Designing a minibinder against a bacterial AMMECR1 domain-containing protein

Target, a bacterial AMMECR1 domain-containing protein: MAIAKQTVETAVKTGGLPEVQVTSPKLKEPGAAFVTLNKHGQLRGCIGHIIAQEPLYLCVRDVARSAALEDRRFPPVSPAELPELEYEISILTPPEPVVDLNTVTVGRDGLIMADGLHRGVLLPQVPVEYSWTREEFLSHTCNKAGLPLDCWRKGGVQVSRFQALVFDEAELLKP

Starting binder: DEAARRRAIAAAERYVRRVLRFRGRPPESARLEPDGRVVLSYRVNGQPLVAVLDPDGDFYVYDSATDQLLIAYAR

Here is the predicted structure of the unmutated complex.
């Protein structure tokens, strides 16, 4: 998907957003997506929408700009960094509650945890990248939400799951 | 310290305005929690939104009527 790359380059170079022309019907349907930027194999920015509220291509454009310029964990991406960026796009299914945590599946599921003002999300590729077990995935999602690592054992936390179709820059560059 | 609290809230309001691109709407309420989280409440076209900014840099927005998470960092 070239939309994320075009958007980041335009936003970093000019501060604006590109006008993108989209012919694919799937990109015009409502969709929720995350854009992940990596630099030298390390996280450089990641933001996204969990719930589909606008056409997918507009969602991708918006979150690509935000991942590059508005991820408060990192300084804004500079023009000099652009050639070093690696792009990953994750298109999400609608989240659904998890009743039985034993059904959480590493490699399939992303997780959301919520307990009042403590909320966190991890994408399905994250536990695979770290070779986590199901229990480690649950515990790290607790940590992402700012909760104790054992928050999922004690009850009172709401757990939801979703799946993602993930594209990376290597897939985008293939002929 | 009250001045540090006000600076934290002001910084959070500026950040949320950039990310959500609200039409210049200030939050209905803003507070700094004891654990360092800044909590901003908005009403946008009737939808009650809560933005939370964590002291270690994390960020999310949820709809407080449906409890639905809308925007987050996921890594």

All structures here were modeled, and every binding effect is a prediction drawn from them rather than a measurement.

1. The first step was p.Gln47Arg, in the binder's third strand, where glutamine only grazed target Gln53. The predicted verdict was inconsequential, and the starting design remained the current lead. Arginine made the same glancing contact, probably lying too far out on the rim for its charge to matter.

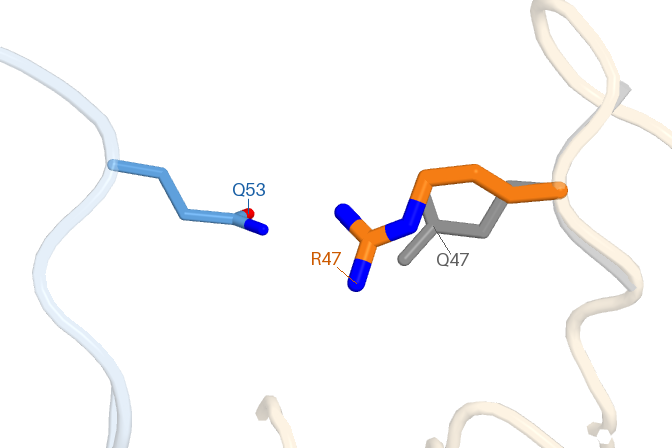
The p.Gln47Arg replacement near target Gln53, with the old side chain in gray, the new one in orange and target residues in blue. Dashes in these pictures mark polar contacts in a single prediction; some don't hold up in repeat predictions, and the text doesn't count them.

2. This step combined p.Tyr15Arg, p.Val19Leu, p.Arg37Tyr and p.Val50Gln. On the binder's helix, Tyr15 and Val19 rested against target Glu70, with Tyr15 also reaching target Arg72. Binder Arg37 hydrogen-bonded to target His118 and the Ala145 backbone, while Val50 had no lasting contact. With these replacements, predicted affinity fell sharply. The variant could not be placed reliably on the target, so no single cause could be identified.

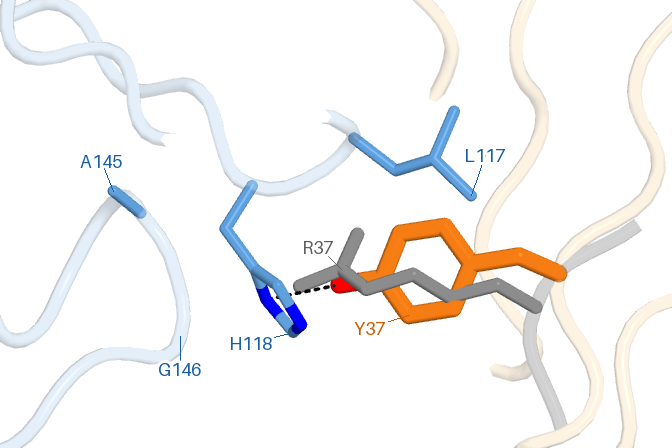
The p.Arg37Tyr replacement with target Leu117, His118, Ala145 and Gly146.

3. The replacement p.Arg75Met changed the binder's last residue, which lay against target Thr36, Leu43, Cys46 and Val126 and formed salt bridges with Glu88 and Glu129. Applied to the current lead, it yielded a looser predicted binder. Methionine touched only target Arg73. The pocket seemed to need both parts of arginine: a hydrocarbon stem for its walls and a positive tip for its glutamates.

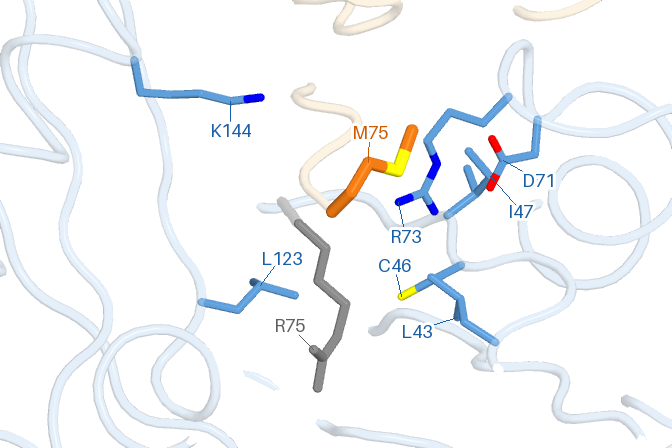
The p.Arg75Met replacement with target Leu43, Cys46, Arg73 and Leu123.

4. Next came p.Leu70Ser and p.Ala72Tyr in the binder's fifth strand. The old residues paired backbone to backbone with target Ile50 and Gly48, respectively, and Leu70 also leaned on target Ile51. The computed verdict was strongly detrimental. No dependable pose emerged. Tyrosine may have crowded the paired strands, or serine may have given up useful hydrophobic contact.

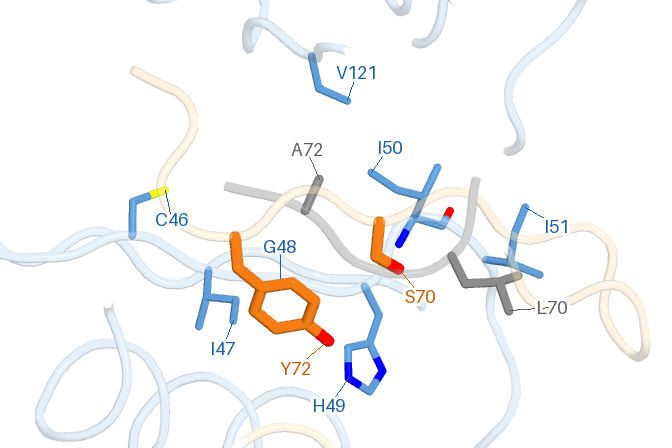
The p.Leu70Ser and p.Ala72Tyr replacements, overlaid on the earlier pose, with target Gly48, Ile50, Ile51 and Val121.

5. This step paired p.Leu53Ile with p.Asp58Glu. Binder Leu53 packed against target Arg72, while Asp58 bonded to that arginine through its backbone and formed a salt bridge with target Lys144. Given both changes, affinity was expected to decrease. Glutamate kept the bridge and added one to target Arg73, but its backbone bond to Arg72 disappeared and isoleucine scarcely reached that residue. The extra charge pairing apparently did not make up for a poorer fit.

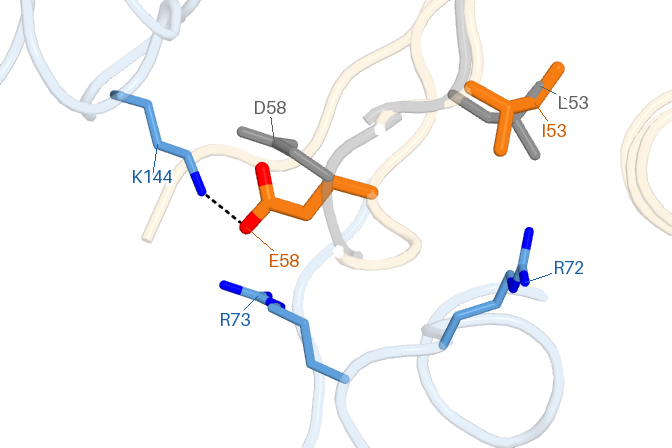
The p.Asp58Glu and p.Leu53Ile replacements with target Arg72, Arg73 and Lys144.

6. The replacements were p.Tyr15Glu, p.Asp58Gln, p.Gln68Tyr and p.Ala72Ser. The old residues had contacted, in order, target Glu70 and Arg72, Arg72 and Lys144, Ile51 (faintly), and the Gly48 backbone. Together, the changes yielded a far looser predicted binder. Its placement was uncertain, although putting an acid near target Glu70 and removing one from beside Lys144 were both plausible liabilities.

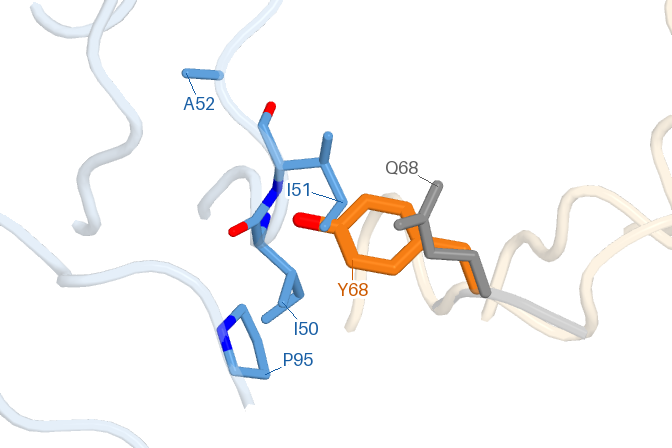
The p.Gln68Tyr replacement, overlaid on the earlier pose, with target Ile50, Ile51, Ala52 and Pro95.

7. This step joined p.Asp54Ala and p.Tyr73Val. Binder Asp54 held target Arg72 through its backbone, while Tyr73 lay among target Ile47, Asp71, Arg72 and Arg73. The predicted verdict was beneficial, and the variant became the current lead. Alanine kept the backbone bond, suggesting that the acid was dispensable. Valine retained contact with target Ile47 and Arg73, and neighboring binder Ala74 gained backbone bonds to target Cys46 and Arg73. The tail may have settled better, but neither replacement was tested alone.

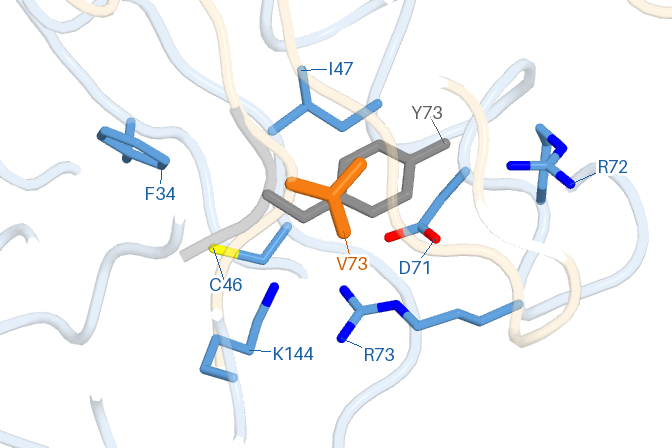
The p.Tyr73Val replacement with target Cys46, Ile47, Asp71, Arg72 and Arg73.

8. Next were p.Arg18Val, p.Tyr60Arg, p.Ala74Lys and p.Arg75His. Binder Arg18 formed a salt bridge with target Glu70, and Tyr60 covered target Leu117 through Arg119. Binder Ala74 nestled against target Phe34 and Leu123, while Arg75 bridged to target Glu129. In this variant, modeled affinity dropped steeply. No trustworthy complex resulted, perhaps because the changes removed salt bridges while putting charge into a hydrophobic site.

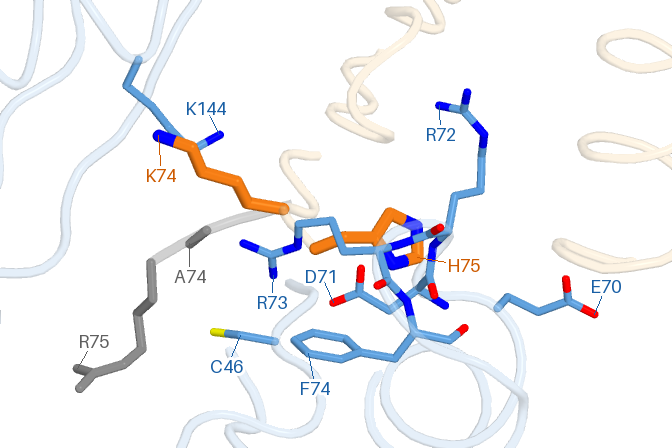
The p.Arg75His and p.Ala74Lys replacements, overlaid on the earlier pose, with target Cys46, Asp71, Arg73 and Lys144.

9. The replacement p.Leu69Ile altered a fifth-strand residue that rested on target Ile50 and Arg119. Applied to the current lead, it yielded a looser predicted binder. Isoleucine kept both contacts and added target Ile112, while binder Tyr60 lost its packing against target Leu117 and His118. That shift may have outweighed the local gain in this particular background.

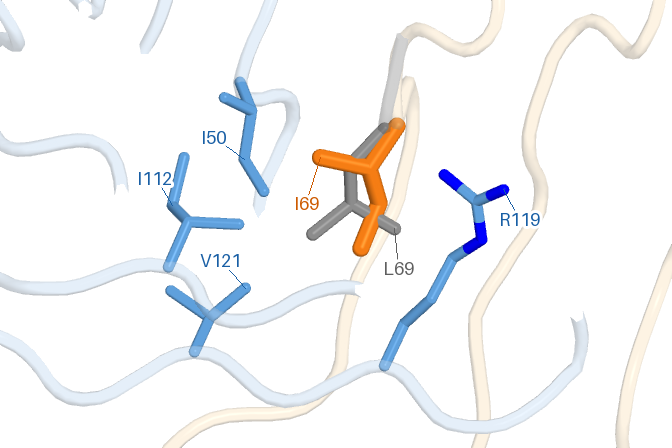
The p.Leu69Ile replacement with target Ile50, Ile112, Arg119 and Val121.

10. This step combined p.Gly57Leu and p.Ala74Leu. The backbone of binder Gly57 bonded to target Arg72, and Ala74 sat against target Phe34 and Leu123. The computed verdict was heavily detrimental. The model settled on no clear binding arrangement. Both sites had held very small residues, so either might have lacked room for leucine.

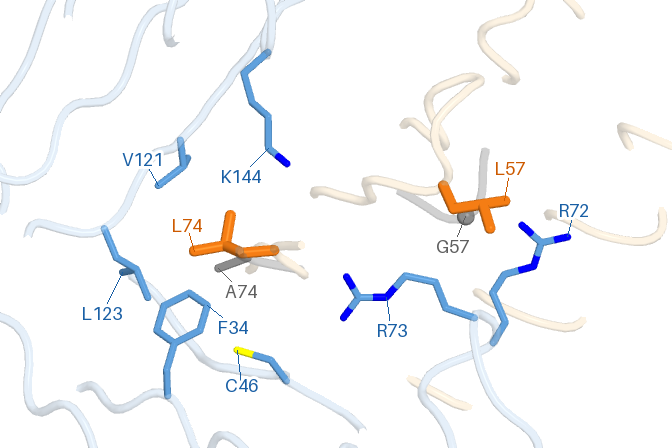
The p.Ala74Leu and p.Gly57Leu replacements with target Phe34, Arg72, Val121 and Leu123.

11. The step comprised p.Arg18His, p.Val19Ala, p.Ala54Val and p.Leu69Glu. Binder Arg18 and Val19 met target Glu70, Ala54 bonded through its backbone to target Arg72, and Leu69 touched target Ile50 and Arg119. With all four in place, affinity was predicted to decrease. Positions 19 and 54 kept their contacts, but histidine lost the Glu70 salt bridge. Glutamate gained a bridge to target Arg119, possibly at the cost of holding a charge against hydrophobic Ile50.

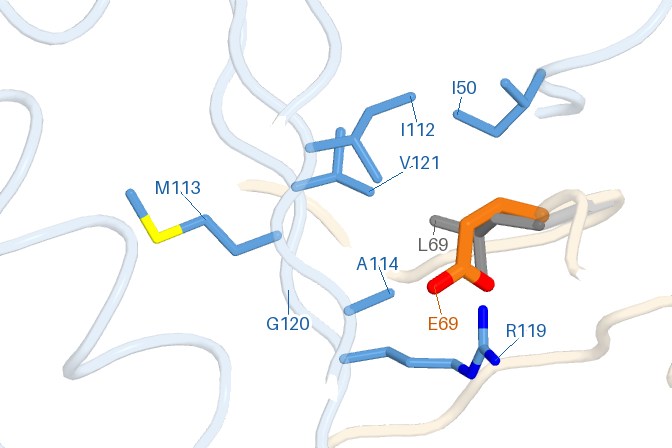
The p.Leu69Glu replacement with target Ile50, Ile112, Arg119 and Val121.

12. Here the replacements were p.Tyr15His, p.Arg31Glu, p.Asp35Asn and p.Val73Tyr. Binder Tyr15 contacted target Glu70 and Arg72, Arg31 and Asp35 brushed target Leu117 and His118 respectively, and Val73 touched target Ile47 and Arg73. The set yielded a much looser predicted binder. Tyrosine regained its broad contacts at position 73, but histidine lacked the hydrogen bond to the target Glu70 backbone, and binder residues 31 and 35 lost touch. Binder Gly57 and Asp58 also released target Arg72. These changes did not single out a cause.

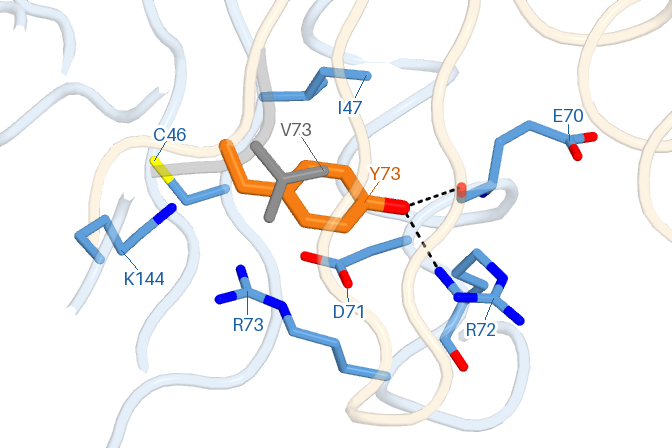
The p.Val73Tyr replacement with target Ile47, Glu70, Asp71, Arg72 and Arg73.

13. The replacement p.Leu53Gln changed a third-strand leucine that packed against target Arg72. The predicted verdict was severely detrimental. Glutamine still touched that arginine and even hydrogen-bonded to it, but the backbone bonds from binder Ala54 and Gly57 vanished. Together with step 5, this suggested that leucine's shape and nonpolar surface helped seat the arginine.

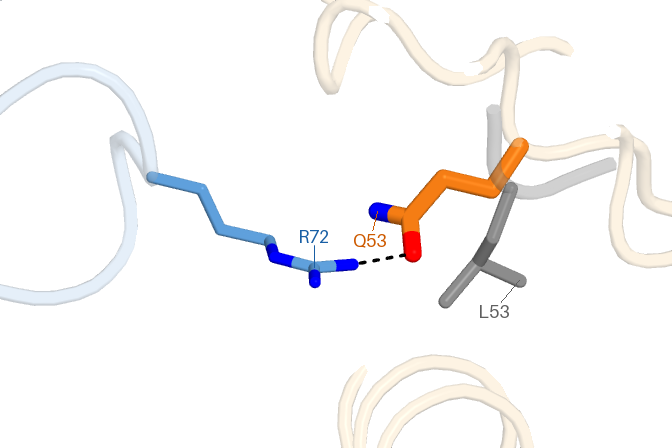
The p.Leu53Gln replacement with target Arg72.

14. Next was p.Ala72Val, at the binder residue whose backbone paired with target Gly48. With valine there, affinity was expected to fall greatly. The pairing survived, and the side chain newly touched target Phe34, Ile50 and Val121. These added contacts probably reflected crowding, a reading consistent with the variants carrying tyrosine or serine here, both also larger than alanine.

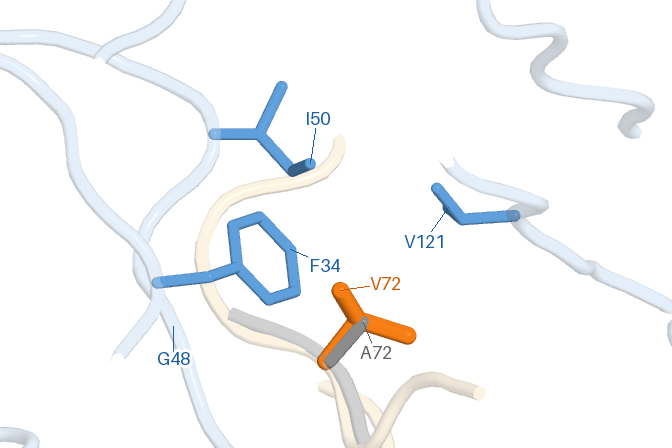
The p.Ala72Val replacement with target Phe34, Gly48, Ile50 and Val121.

15. This step combined p.Arg37Gln, p.Val50Ala, p.Asp56Glu and p.Arg75Tyr. Binder Arg37 lay on target His118, Val50 had no stable partner, Asp56 skimmed target Arg73, and Arg75 filled the pocket beside target Glu129. The combination yielded a looser predicted binder. Glutamine bonded to the target Leu117 backbone instead, while positions 50 and 56 changed little. Tyrosine occupied the pocket and hydrogen-bonded to Glu129 but could form no salt bridge. As in step 3, losing the positive charge may have mattered.

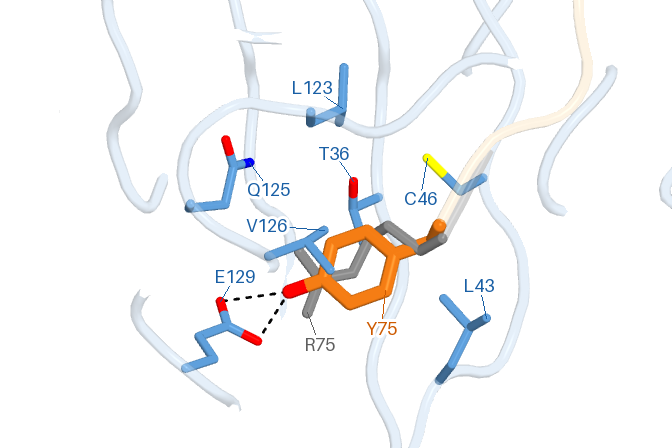
The p.Arg75Tyr replacement with target Thr36, Leu43, Cys46, Val126 and Glu129.

16. The replacements were p.Asp35Asn and p.Tyr60Trp. Binder Asp35 hardly touched target His118, whereas Tyr60 covered target Leu117 through Arg119 and hydrogen-bonded to the backbone of both Leu117 and Arg119. The modeled verdict was strongly detrimental. Tryptophan kept the packing but lost the Arg119 bond, and asparagine made no lasting contact. The larger ring may have fitted poorly, though p.Asp35Asn, shared with step 12, could also have been responsible.

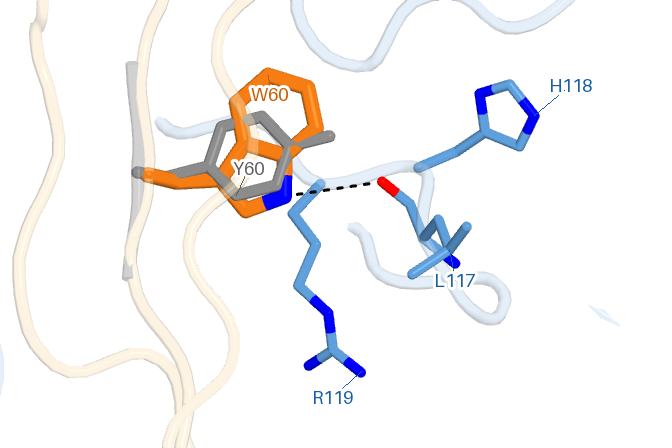
The p.Tyr60Trp replacement with target Leu117, His118 and Arg119.

17. The replacement p.Tyr15Met changed the helix residue that lay on target Glu70 and Arg72 and hydrogen-bonded to the Glu70 backbone. With methionine there, predicted affinity increased, and this variant became the current lead. Methionine touched only Arg72, and binder Ala54, Gly57 and Asp58 lost their backbone bonds to that residue. The contacts did not explain the gain, although a flexible, nonpolar chain may have suited the arginine's stem.

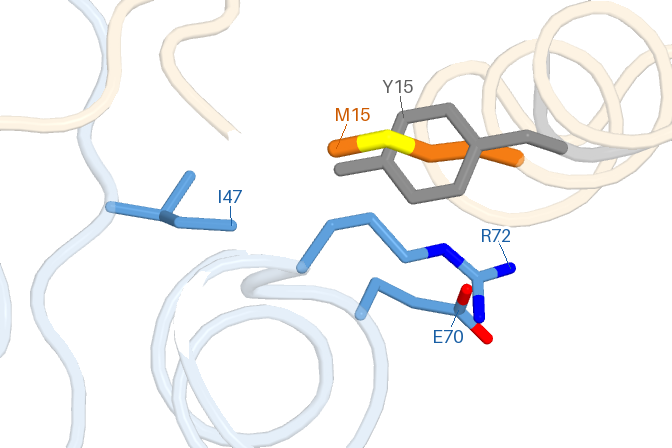
The p.Tyr15Met replacement with target Ile47, Glu70 and Arg72.

18. This step brought together p.Val19Ile, p.Gln47Arg, p.Leu69Ile and p.Val73Tyr. Binder Val19 touched target Glu70, Gln47 had no regular partner, Leu69 rested on target Ile50, and Val73 met target Ile47 and Arg73. Applied together, they yielded a tighter predicted binder, which became the current lead. Binder Ile19 also reached target Ile47, Arg47 grazed target Gln53, and Ile69 spanned target Ile50, Ile112 and Val121. Tyrosine added packing on target Asp71 and Arg72 and hydrogen bonds to the Glu70 and Arg72 backbone. The bonds lost in step 17 returned. Fuller packing may have helped, but no replacement earned individual credit, and steps 9 and 12 suggested that the value of Ile69 and Tyr73 depended on their surroundings.

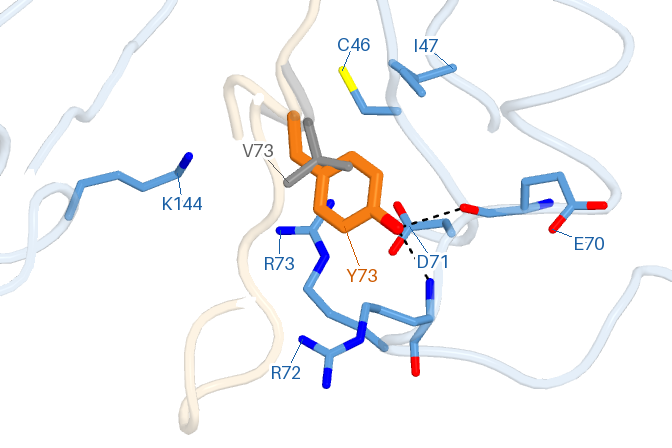
The p.Val73Tyr replacement with target Cys46, Ile47, Glu70, Asp71, Arg72 and Arg73.

The step 18 design was the best overall, with a confidently modeled interface and far better predicted binding than the start. It carried p.Tyr15Met, p.Val19Ile, p.Gln47Arg, p.Asp54Ala and p.Leu69Ile, with position 73 back at tyrosine.

Final binder: DEAARRRAIAAAERMVRRILRFRGRPPESARLEPDGRVVLSYRVNGRPLVAVLAPDGDFYVYDSATDQILIAYAR

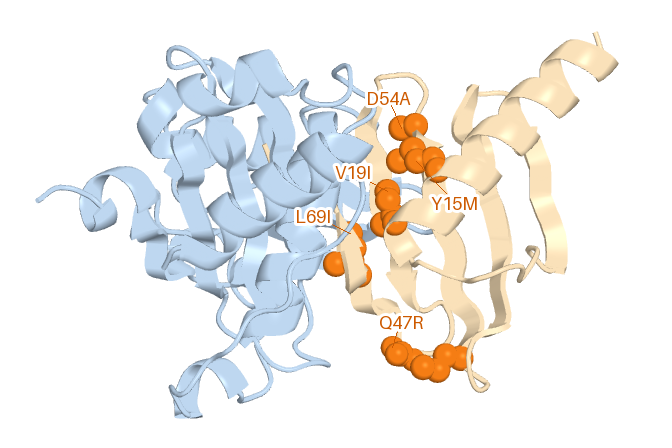
The whole final complex, with the target in pale blue, the binder in pale orange and side chains that differ from the start as orange spheres.

The predictions favored a binder strand paired with target Gly48 and Ile50, with alanine at binder position 72 and a hydrophobic residue at 69. Beyond that strand, they favored a small residue at 74 against target Phe34 and Leu123, and arginine at 75 reaching target Glu88 and Glu129. Position 73 accommodated valine or tyrosine, depending on context.

Around target Arg72, the preferred binder residues were nonpolar Met15 and Leu53, with Ala54, Gly57 and Asp58 offering backbone bonds and Ile19 covering nearby target Ile47. Every lead also kept binder Arg18 for target Glu70, Asp58 for target Lys144 and Tyr60 along target Leu117 to Arg119, although these three were never changed alone.

The clearest things to avoid were extra bulk at binder position 72, a polar residue at 53 and loss of the positive charge at 75. An added contact or hydrogen bond did not by itself improve predicted binding to this target.